# Side-chain changes in a nanobody designed against ribosomal protein uL6

A lysine projects from a loop of uL6, a protein of the bacterial large ribosomal subunit, beside a stretch of strands rich in threonine and other small residues. This loop, the strands and their flanking loops form the site for the nanobody described here. All structures and outcomes are computed, and none rests on a measurement.

Target sequence: MSRIGRLHITVPAGVTVEYNNQVVTVKGPKGTLTQHIDSRHIGVTVEGNEVHVTRNNEELQTKAMHGLYRALIHNMVTGVVTPYTKTLVIAGVGYKAAVAGNKLTMSLGFSHPVDYTIPEGVSIACPDANTIVVTGISKEQVGQVAATIKSKRPVEPYHNYGVHYSDEVLVKKEGKTAGK

Starting nanobody: QVQLVESGGGLVQAGGSLRLSCAASGRTFDIILIGWYRQAPGKQRELVAAILFDGKTLYGDFVKGRFTISRGNAKNTVYLQMNSLSVEDTAVYYCAAITFGGISPSASVSKAYDYWGQGTQVTVSS

Structure prediction before any mutation:
């Protein structure tokens, strides 16, 4: 019945996981992450090189939280060894991005440049003027930072101008006639 | 803390091919992106190709499928295979790497750091 005993997280060499006062702490070669467990029905045990996320009942909400925290902890264990990246692409005439110091500056077709202060915990690089690479040890933070940058000018459906994820499938709206 | 050494540049006729190599040494575990930039006289440096740590590749728009970036077996060497070369490809080609040193307790080292090779000349004659 319980899936807990078969669903463990393997801790690689050089990574430590501690659980204390409803806070999971994961340390590895690339840094340290913490996660608060906001449920008294979810527990974490560390046995050798295995982390087990447990639940004390089978209520639907508890099962959802159990899955969430297992995924979050697994992502933390992975990220402190091998950082996450998210790549954004800028399309549009005259649109560009550059990093200077702790600031990402974007020209996105507005009357003013769009500045984004790079938060602690991520690095942002522009390999060219149309590409933004976000890197960090927290999968959730990398995703959130990338989403925030994209939100500054999301791809519009008629020309696909704007900012999109590199792996995003774009659907371009045409008029009712595709002919010229 | 990362050192990059290019090789493989030279003179080639239009339509020909060259293969560039970049050997990385030092703290190569910290590299999140490594690749090639080029600079022609009077022009700004531009991305040619790069490989991210997760294996994704990036190419400059001018490449149009002519160039291929790859890693060697030891992953400390990066190759650029350049086919169908034209006069417009004449430039100094630089190996470059961007590193991520992790999150320190001081939080002051989360920025990416650039490392550059000395460059290798590629000349395409008509």
């Amino acid at each position: 019945m319980s899936r807990i005993g078969r669903l463990h997280i393997t801790v690689p060499a050089g990574v430590t996981v501690e659980y204390n006062n409803q806070v999971v702490t994961v340390k590895g070669p690339k840094g340290t992450l913490t996660q608060h467990i906001d449920s008294r029905h979810i527990g974490v045990t560390v046995e050798g090189n295995e982390v087990h996320v447990t639940r004390n009942n089978e209520e639907l909400q508890t099962k959802a939280m159990h899955g969430l925290y297992r995924a979050l902890i697994h992502n933390m264990v992975t990220g402190v060894v091998t950082p996450y990246t998210k790549t954004l692409v800028i399309a549009g005439v005259g649109y560009k991005a550059a990093v200077a110091g702790n600031k990402l500056t974007m020209s996105l077709g507005f009357s003013h440049p769009v500045d984004y202060t790079i938060p602690e915990g991520v690095s942002i690089a522009c390999p060219d003027a149309n590409t933004i690479v976000v890197t960090g040890i927290s999968k959730e933070q990398v995703g959130q930072v990338a989403a925030t940058i994209k939100s500054k000018r999301p791809v519009e459906p008629y020309h696909n101008y704007g900012v999109h994820y590199s792996d995003e499938v774009l659907v371009k709206k045409e008029g009712k006639t595709a002919g010229k | 803390q990362v050192q990059l050494v290019e090789s493989g540049g030279g003179l080639v006729q239009a339509g020909g091919s060259l293969r560039l190599s970049c050997a990385a040494s030092g703290r190569t575990f910290d590299i999140i992106l490594i690749g090639w930039y080029r600079q022609a006289p009077g022009k700004q440096r531009e991305l040619v190709a790069a490989i991210l740590f997760d294996g994704k590749t990036l190419y400059g728009d001018f490449v149009k499928g002519r160039f291929t970036i790859s890693r060697g077996n030891a992953k400390n060497t990066v190759y650029l295979q350049m086919n169908s070369l034209s006069v417009e490809d004449t430039a100094v080609y630089y190996c470059a790497a961007i590193t991520f040193g992790g999150i320190s307790p001081s939080a002051s080292v989360s920025k990416a750091y650039d490392y550059w090779g000395q460059g290798t000349q590629v000349t395409v004659s008509s």

Numbering is sequential along each chain and follows no antibody scheme. In the starting model, the target's Lys30 forms a salt bridge with binder Asp30 in CDR1 and hydrogen bonds with the backbones of Phe100 and Ile103 in CDR3. The binder's CDR2 lies across target Thr82, Thr85 and Val133, while its Leu33, Tyr37, Leu47 and Leu58 gather around target Pro127.

## Variant 1: Leu33Phe

As far as binding the target goes, Leu33Phe in CDR1 is predicted to be detrimental. The leucine rests against target Pro127, whereas the phenylalanine variant cannot be placed reliably. A rigid aromatic ring may be too bulky for a spot shared with several other binder side chains. The starting design remains the current lead.

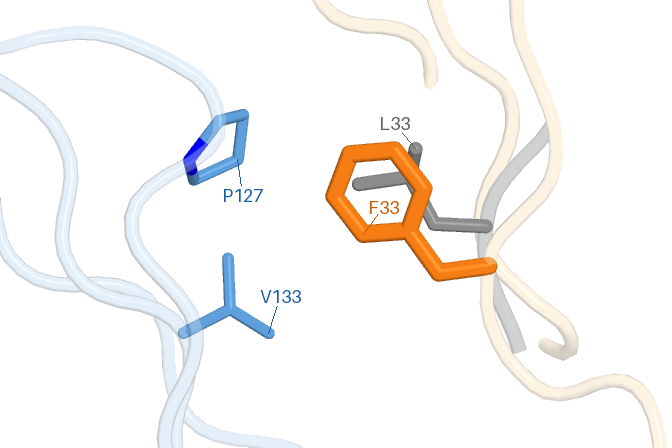
Leu33Phe near target Pro127 and Val133, with the old side chain in gray, the new one in orange and target residues in blue. Here and below, any dashes link polar atoms that lie close in one sampled model; a bond that most other predictions lack is treated as absent in the text.

## Variant 2: Leu52Ile

The Leu52Ile variant's predicted grip on the target is tighter than before. Leucine at this CDR2 position contacts target Val133, and isoleucine keeps that contact while adding Thr85. Moving the branch closer to the backbone preserves size and hydrophobicity, so the gain probably reflects a better fit against these short strand residues. This variant becomes the current lead.

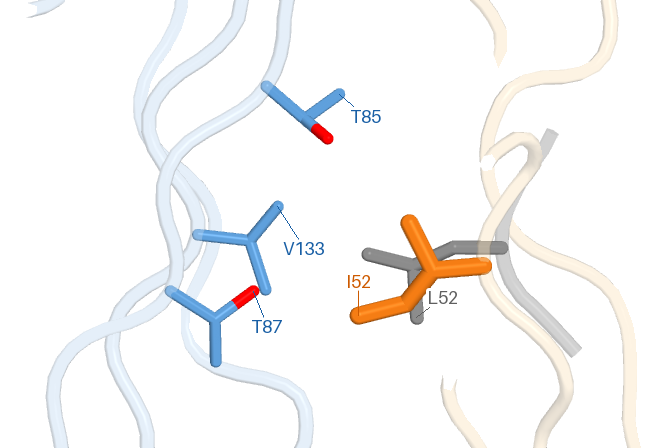
Leu52Ile beside target Thr85, Thr87 and Val133.

## Variant 3: Ile52Asn and Ser110Gly

Against the target, the variant with Ile52Asn and Ser110Gly is predicted to perform far worse than the current lead. No dependable binding arrangement emerges. Asparagine puts a polar amide where isoleucine covers target Thr85 and Val133, a plausible cost. Binder Ser110 has no consistent contact, but glycine could loosen CDR3, so the blame cannot be assigned. Neither change is kept.

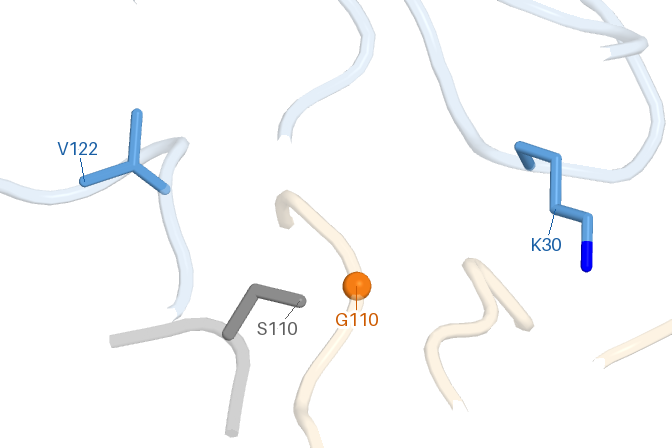
Ser110Gly with target Lys30 and Val122, the variant superimposed on the earlier design's pose.

## Variant 4: Gly102Asp

For binding, Gly102Asp in CDR3 is expected to be detrimental. Glycine only grazes target Lys30, and aspartate finds no steady partner despite its complementary charge. Binder Phe100 also loses its contact with target Ile137. The short acidic side chain may disturb the loop while offering nothing in return, and glycine stays.

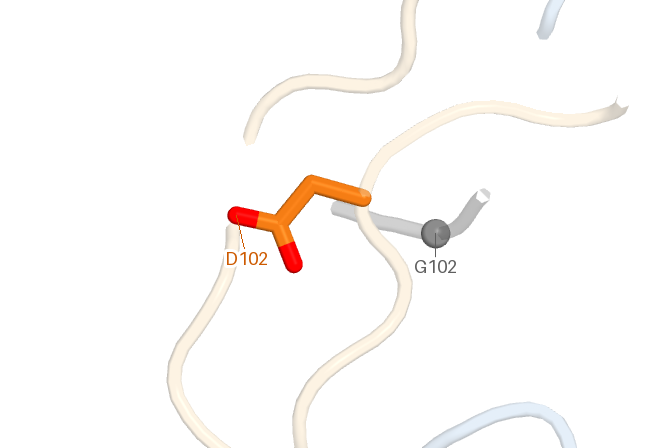
Gly102Asp, with the old binder superimposed on the new pose and no target residue near enough to draw.

## Variant 5: Asp30Gly

The Asp30Gly variant's modelled grip is far looser than that of the current lead. Glycine removes the carboxylate that pairs with target Lys30, and the nanobody no longer settles into a credible position. The lost salt bridge is the likely cause, although added flexibility in CDR1 could contribute. Aspartate is retained.

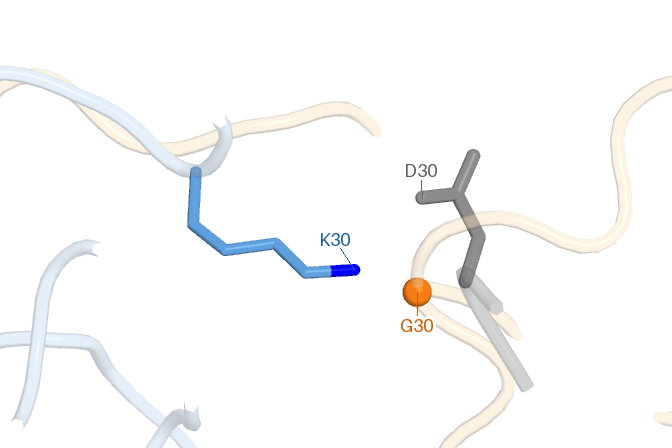
Asp30Gly opposite target Lys30.

## Variant 6: Phe29Gln and Asp54Ser

The variant combining Phe29Gln and Asp54Ser is computed to perform on par with the current lead. In CDR1, glutamine gives up the ring's packing against target Lys30 but keeps the backbone hydrogen bond to it. In CDR2, serine loses aspartate's hydrogen bond to target Thr85, while binder Lys56 gains contact with target Thr87. The lost interactions may be minor or may be offset by the new one. Neither change is carried forward.

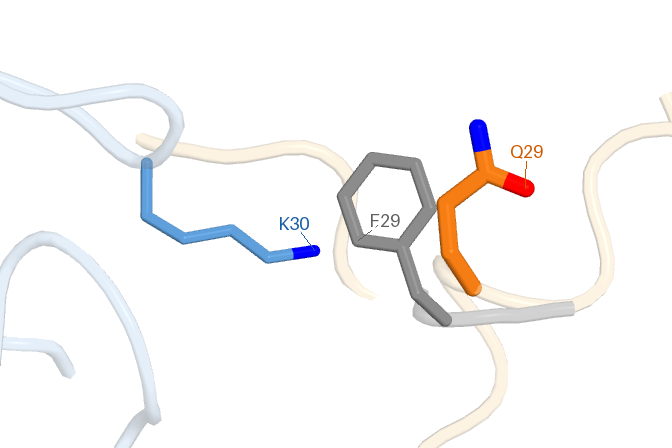
Phe29Gln next to target Lys30.

## Variant 7: Ile52Thr, Lys56Ser and Phe100Met

Together, Ile52Thr, Lys56Ser and Phe100Met are predicted to be severely detrimental to binding. In the current lead, Phe100 lies against target Pro83, Ser123, Thr135, Gly136 and Ile137, a broad patch that flexible methionine may cover poorly. Threonine makes binder position 52 smaller and more polar, while the replaced Lys56 only skims target Thr87 and Ser166. The variant has no trustworthy placement and the effects cannot be separated. All three changes are dropped.

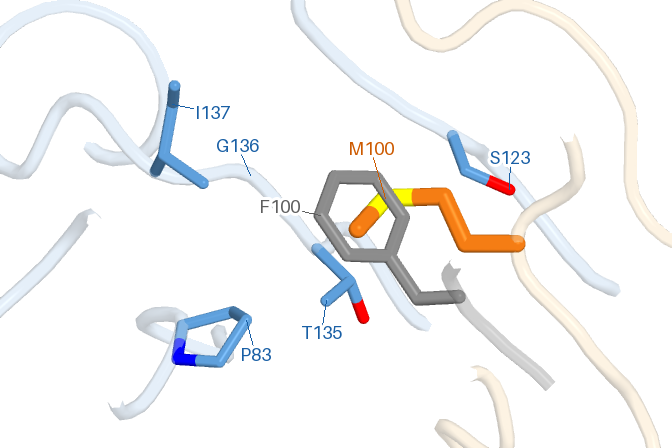
Phe100Met among target Pro83, Ser123, Thr135, Gly136 and Ile137.

## Variant 8: Asp30Gln

With Asp30Gln, the predicted grip is far looser than before. Glutamine can form hydrogen bonds but lacks the charge for a salt bridge with target Lys30, and the complex becomes poorly defined. Since glycine and glutamine both fare badly, the negative charge is probably what matters here. The current lead keeps Asp30.

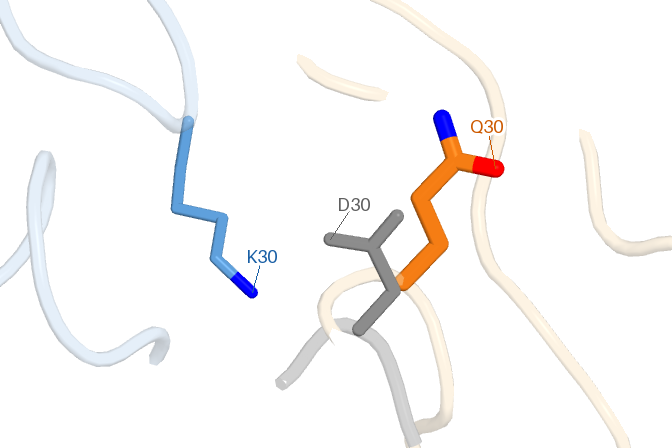
Asp30Gln opposite target Lys30.

## Variant 9: Ile32Trp and Ile52Tyr

The variant carrying Ile32Trp and Ile52Tyr is expected to perform far worse against the target than the current lead. Binder Ile32 in CDR1 sits on target Thr135, and Ile52 on target Thr85 and Val133. With both replaced, no convincing complex forms in the model. Large aromatic rings may hold the nanobody away from the strands, though either change could be responsible. Both are discarded.

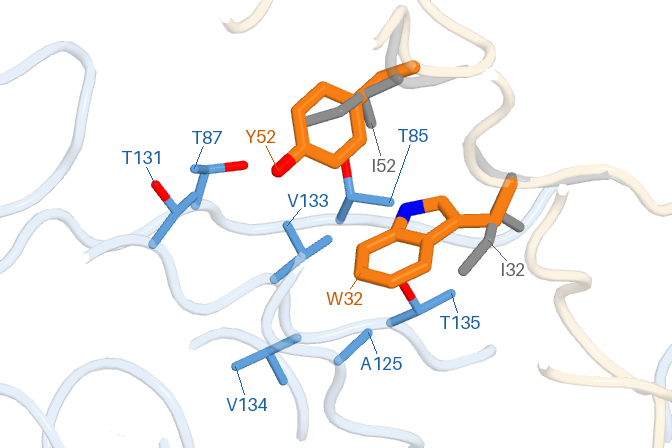
Ile52Tyr and Ile32Trp over target residues including Thr85, Thr87, Val133 and Thr135, the variant superimposed on the earlier design's pose.

## Variant 10: Phe29Ser and Ile103Val

As far as predicted binding goes, Phe29Ser with Ile103Val is beneficial. Valine preserves isoleucine's main-chain hydrogen bond with target Lys30 and its packing against target Gly121 and Ile137. Serine makes only glancing contact with Lys30, where phenylalanine both packs and forms a backbone hydrogen bond, and binder Ile52 loses touch with target Thr85. These contacts do not explain the improvement. Both changes enter the current lead.

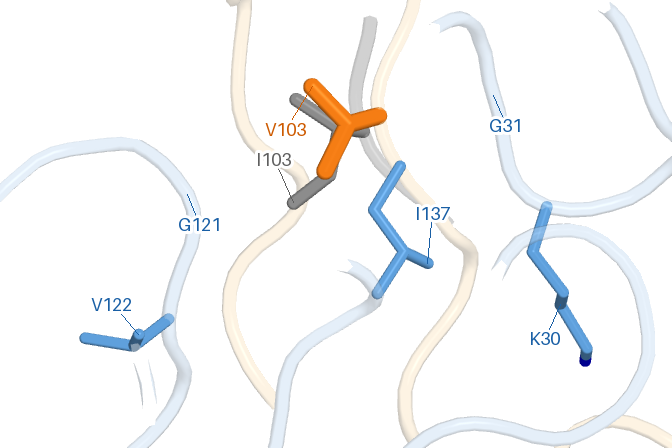
Ile103Val with target Lys30, Gly31, Gly121, Val122 and Ile137.

## Variant 11: Ala107Asn

The Ala107Asn variant's computed grip is no tighter or looser than before. Alanine in CDR3 brushes target Glu120, while asparagine has no lasting contact. The nanobody shifts and its Phe53 comes away from target Pro83, apparently at little net cost. The change is not adopted.

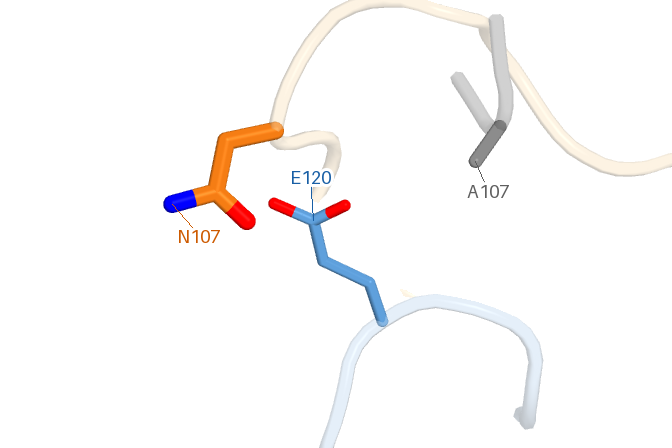
Ala107Asn near target Glu120, with the old binder superimposed on the new pose.

## Variant 12: Ile32Val and Leu58Trp

The variant with Ile32Val and Leu58Trp is predicted to fall far short of the current lead. Valine shortens the side chain that meets target Thr135, and tryptophan greatly enlarges the CDR2 residue that meets target Pro127 and Thr131. The nanobody's position becomes uncertain. Crowding near Pro127 would echo Leu33Phe, but lost packing at binder position 32 is also possible. Neither change is kept.

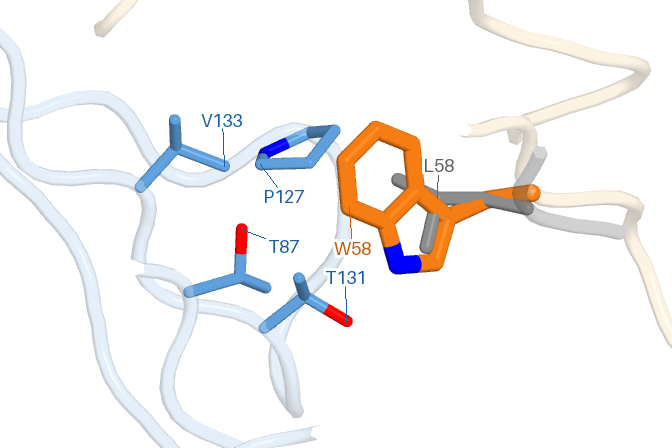
Leu58Trp beside target Thr87, Pro127, Thr131 and Val133.

## Variant 13: Ser108Arg

In terms of modelled binding, Ser108Arg in CDR3 is beneficial. Serine lightly touches target Glu120, and arginine lightly touches both Glu120 and Gly121. Elsewhere, binder Lys56 gains contact with target Ser166, and binder Asp54 loses its hydrogen bond to target Thr85. Attraction between arginine and the nearby glutamate may help, although no salt bridge appears. This variant becomes the current lead.

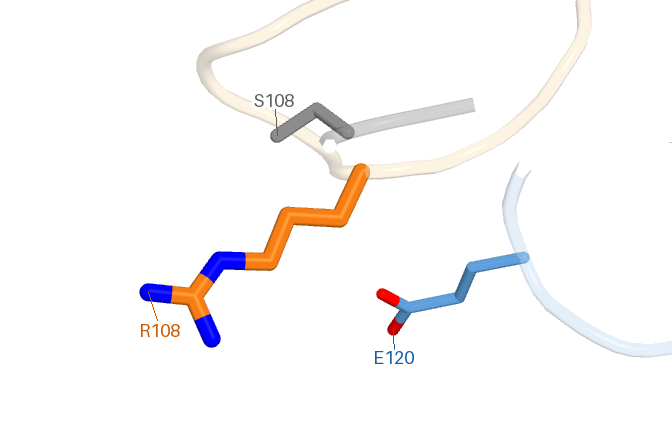
Ser108Arg near target Glu120.

## Variant 14: Phe53Ile, Lys56Thr and Ala107Gly

With Phe53Ile, Lys56Thr and Ala107Gly, the expected grip is tighter than before. In CDR2, isoleucine keeps phenylalanine's contacts with target Pro83 and Thr85, while threonine largely withdraws from the lysine's partners, target Thr87 and Ser166. Gly107 forms a main-chain hydrogen bond with target Gly121 where alanine has no steady contact, perhaps because glycine allows more backbone conformations.

Binder Ser29 gains a backbone hydrogen bond to target Lys30, and binder Ile52 and Asp54 re-engage target Thr85, although binder Ile32 leaves target Thr135. No single change can take the credit, and all three pass into the current lead.

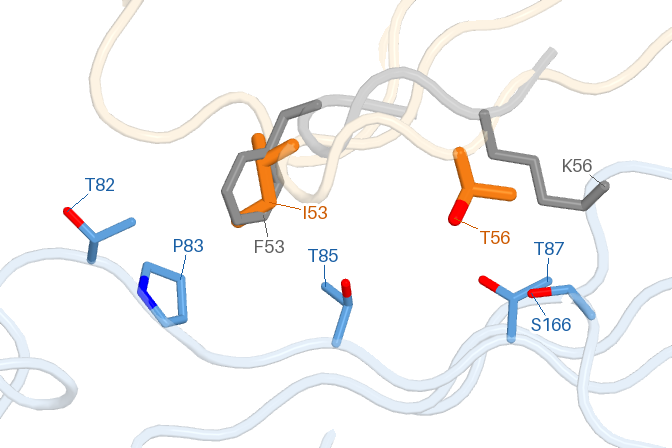
Phe53Ile and Lys56Thr with target Thr82, Pro83, Thr85, Thr87 and Ser166.

## Variant 15: Gly101Ala

Against the target, the Gly101Ala variant is predicted to perform on par with the current lead. Either residue at this CDR3 position makes only faint contact with target Pro29 and Lys30, so the added methyl group seems tolerated but of little use. Binder Ile52 picks up target Val133 without evident benefit. Glycine is retained.

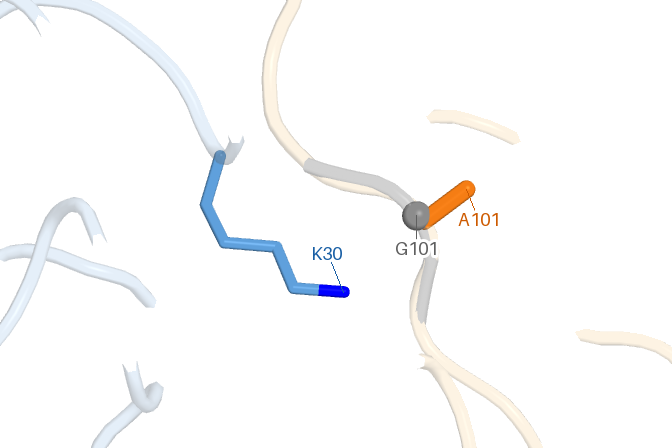
Gly101Ala next to target Lys30.

## Variant 16: Gly102Glu

As far as binding goes, Gly102Glu is computed to be neutral. Glutamate lies against target Lys30, which glycine scarcely reaches, but forms no salt bridge. Binder Ile52 gains target Val133, while binder Ser29 loses its hydrogen bond to Lys30 and binder Phe100 loses target Ile137. That last loss also occurs with Gly102Asp, so glutamate's longer reach may compensate where aspartate cannot, though the two arise in different leads. The change is not kept.

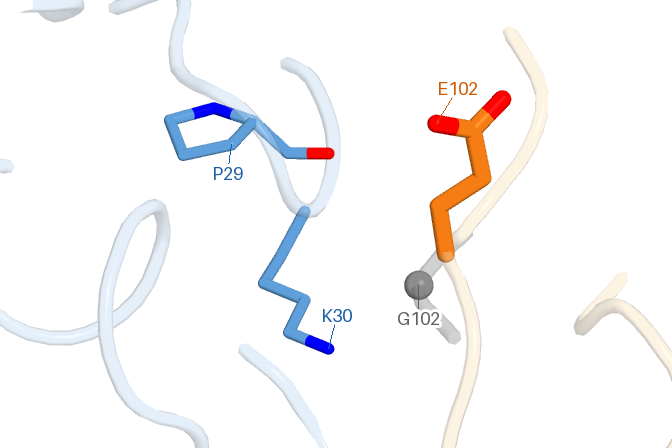
Gly102Glu beside target Pro29 and Lys30.

## The final design

The best design overall is variant 14, which carries Phe29Ser, Leu52Ile, Phe53Ile, Lys56Thr, Ile103Val, Ala107Gly and Ser108Arg. It is predicted to bind far better than the starting nanobody, and its interface is modelled with confidence.

Final sequence: QVQLVESGGGLVQAGGSLRLSCAASGRTSDIILIGWYRQAPGKQRELVAAIIIDGTTLYGDFVKGRFTISRGNAKNTVYLQMNSLSVEDTAVYYCAAITFGGVSPSGRVSKAYDYWGQGTQVTVSS

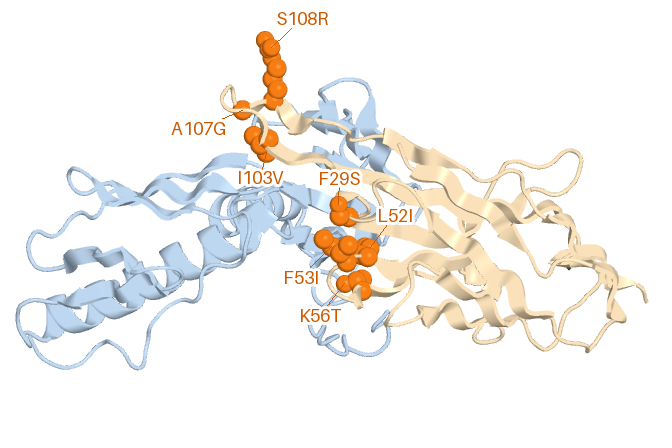
The whole final complex, with the target in pale blue, the binder in pale orange and side chains that differ from the start as orange spheres.

## What uL6 asks of a binder

The predictions favor a binder that surrounds target Lys30, with a salt bridge from Asp30 and backbone hydrogen bonds from positions 29, 100 and 103. In CDR3, they favor keeping the broadly packed Phe100, although its replacement is tested only alongside other changes. Arg108 helps near target Glu120, while Val103 and Gly107, each introduced in a favorable combination, engage target Gly121.

Across the strands and around target Pro127, the models prefer medium-sized aliphatic side chains: isoleucine at binder position 52 and leucine at 33 and probably 58. Binder positions 29, 53, 54 and 56 appear more forgiving. The changes to avoid are a neutral residue at binder position 30, phenylalanine at 33 and aspartate at 102. On the weaker evidence of combined changes, the predictions also disfavor polar residues at 52 and large aromatic rings at 32, 52 or 58.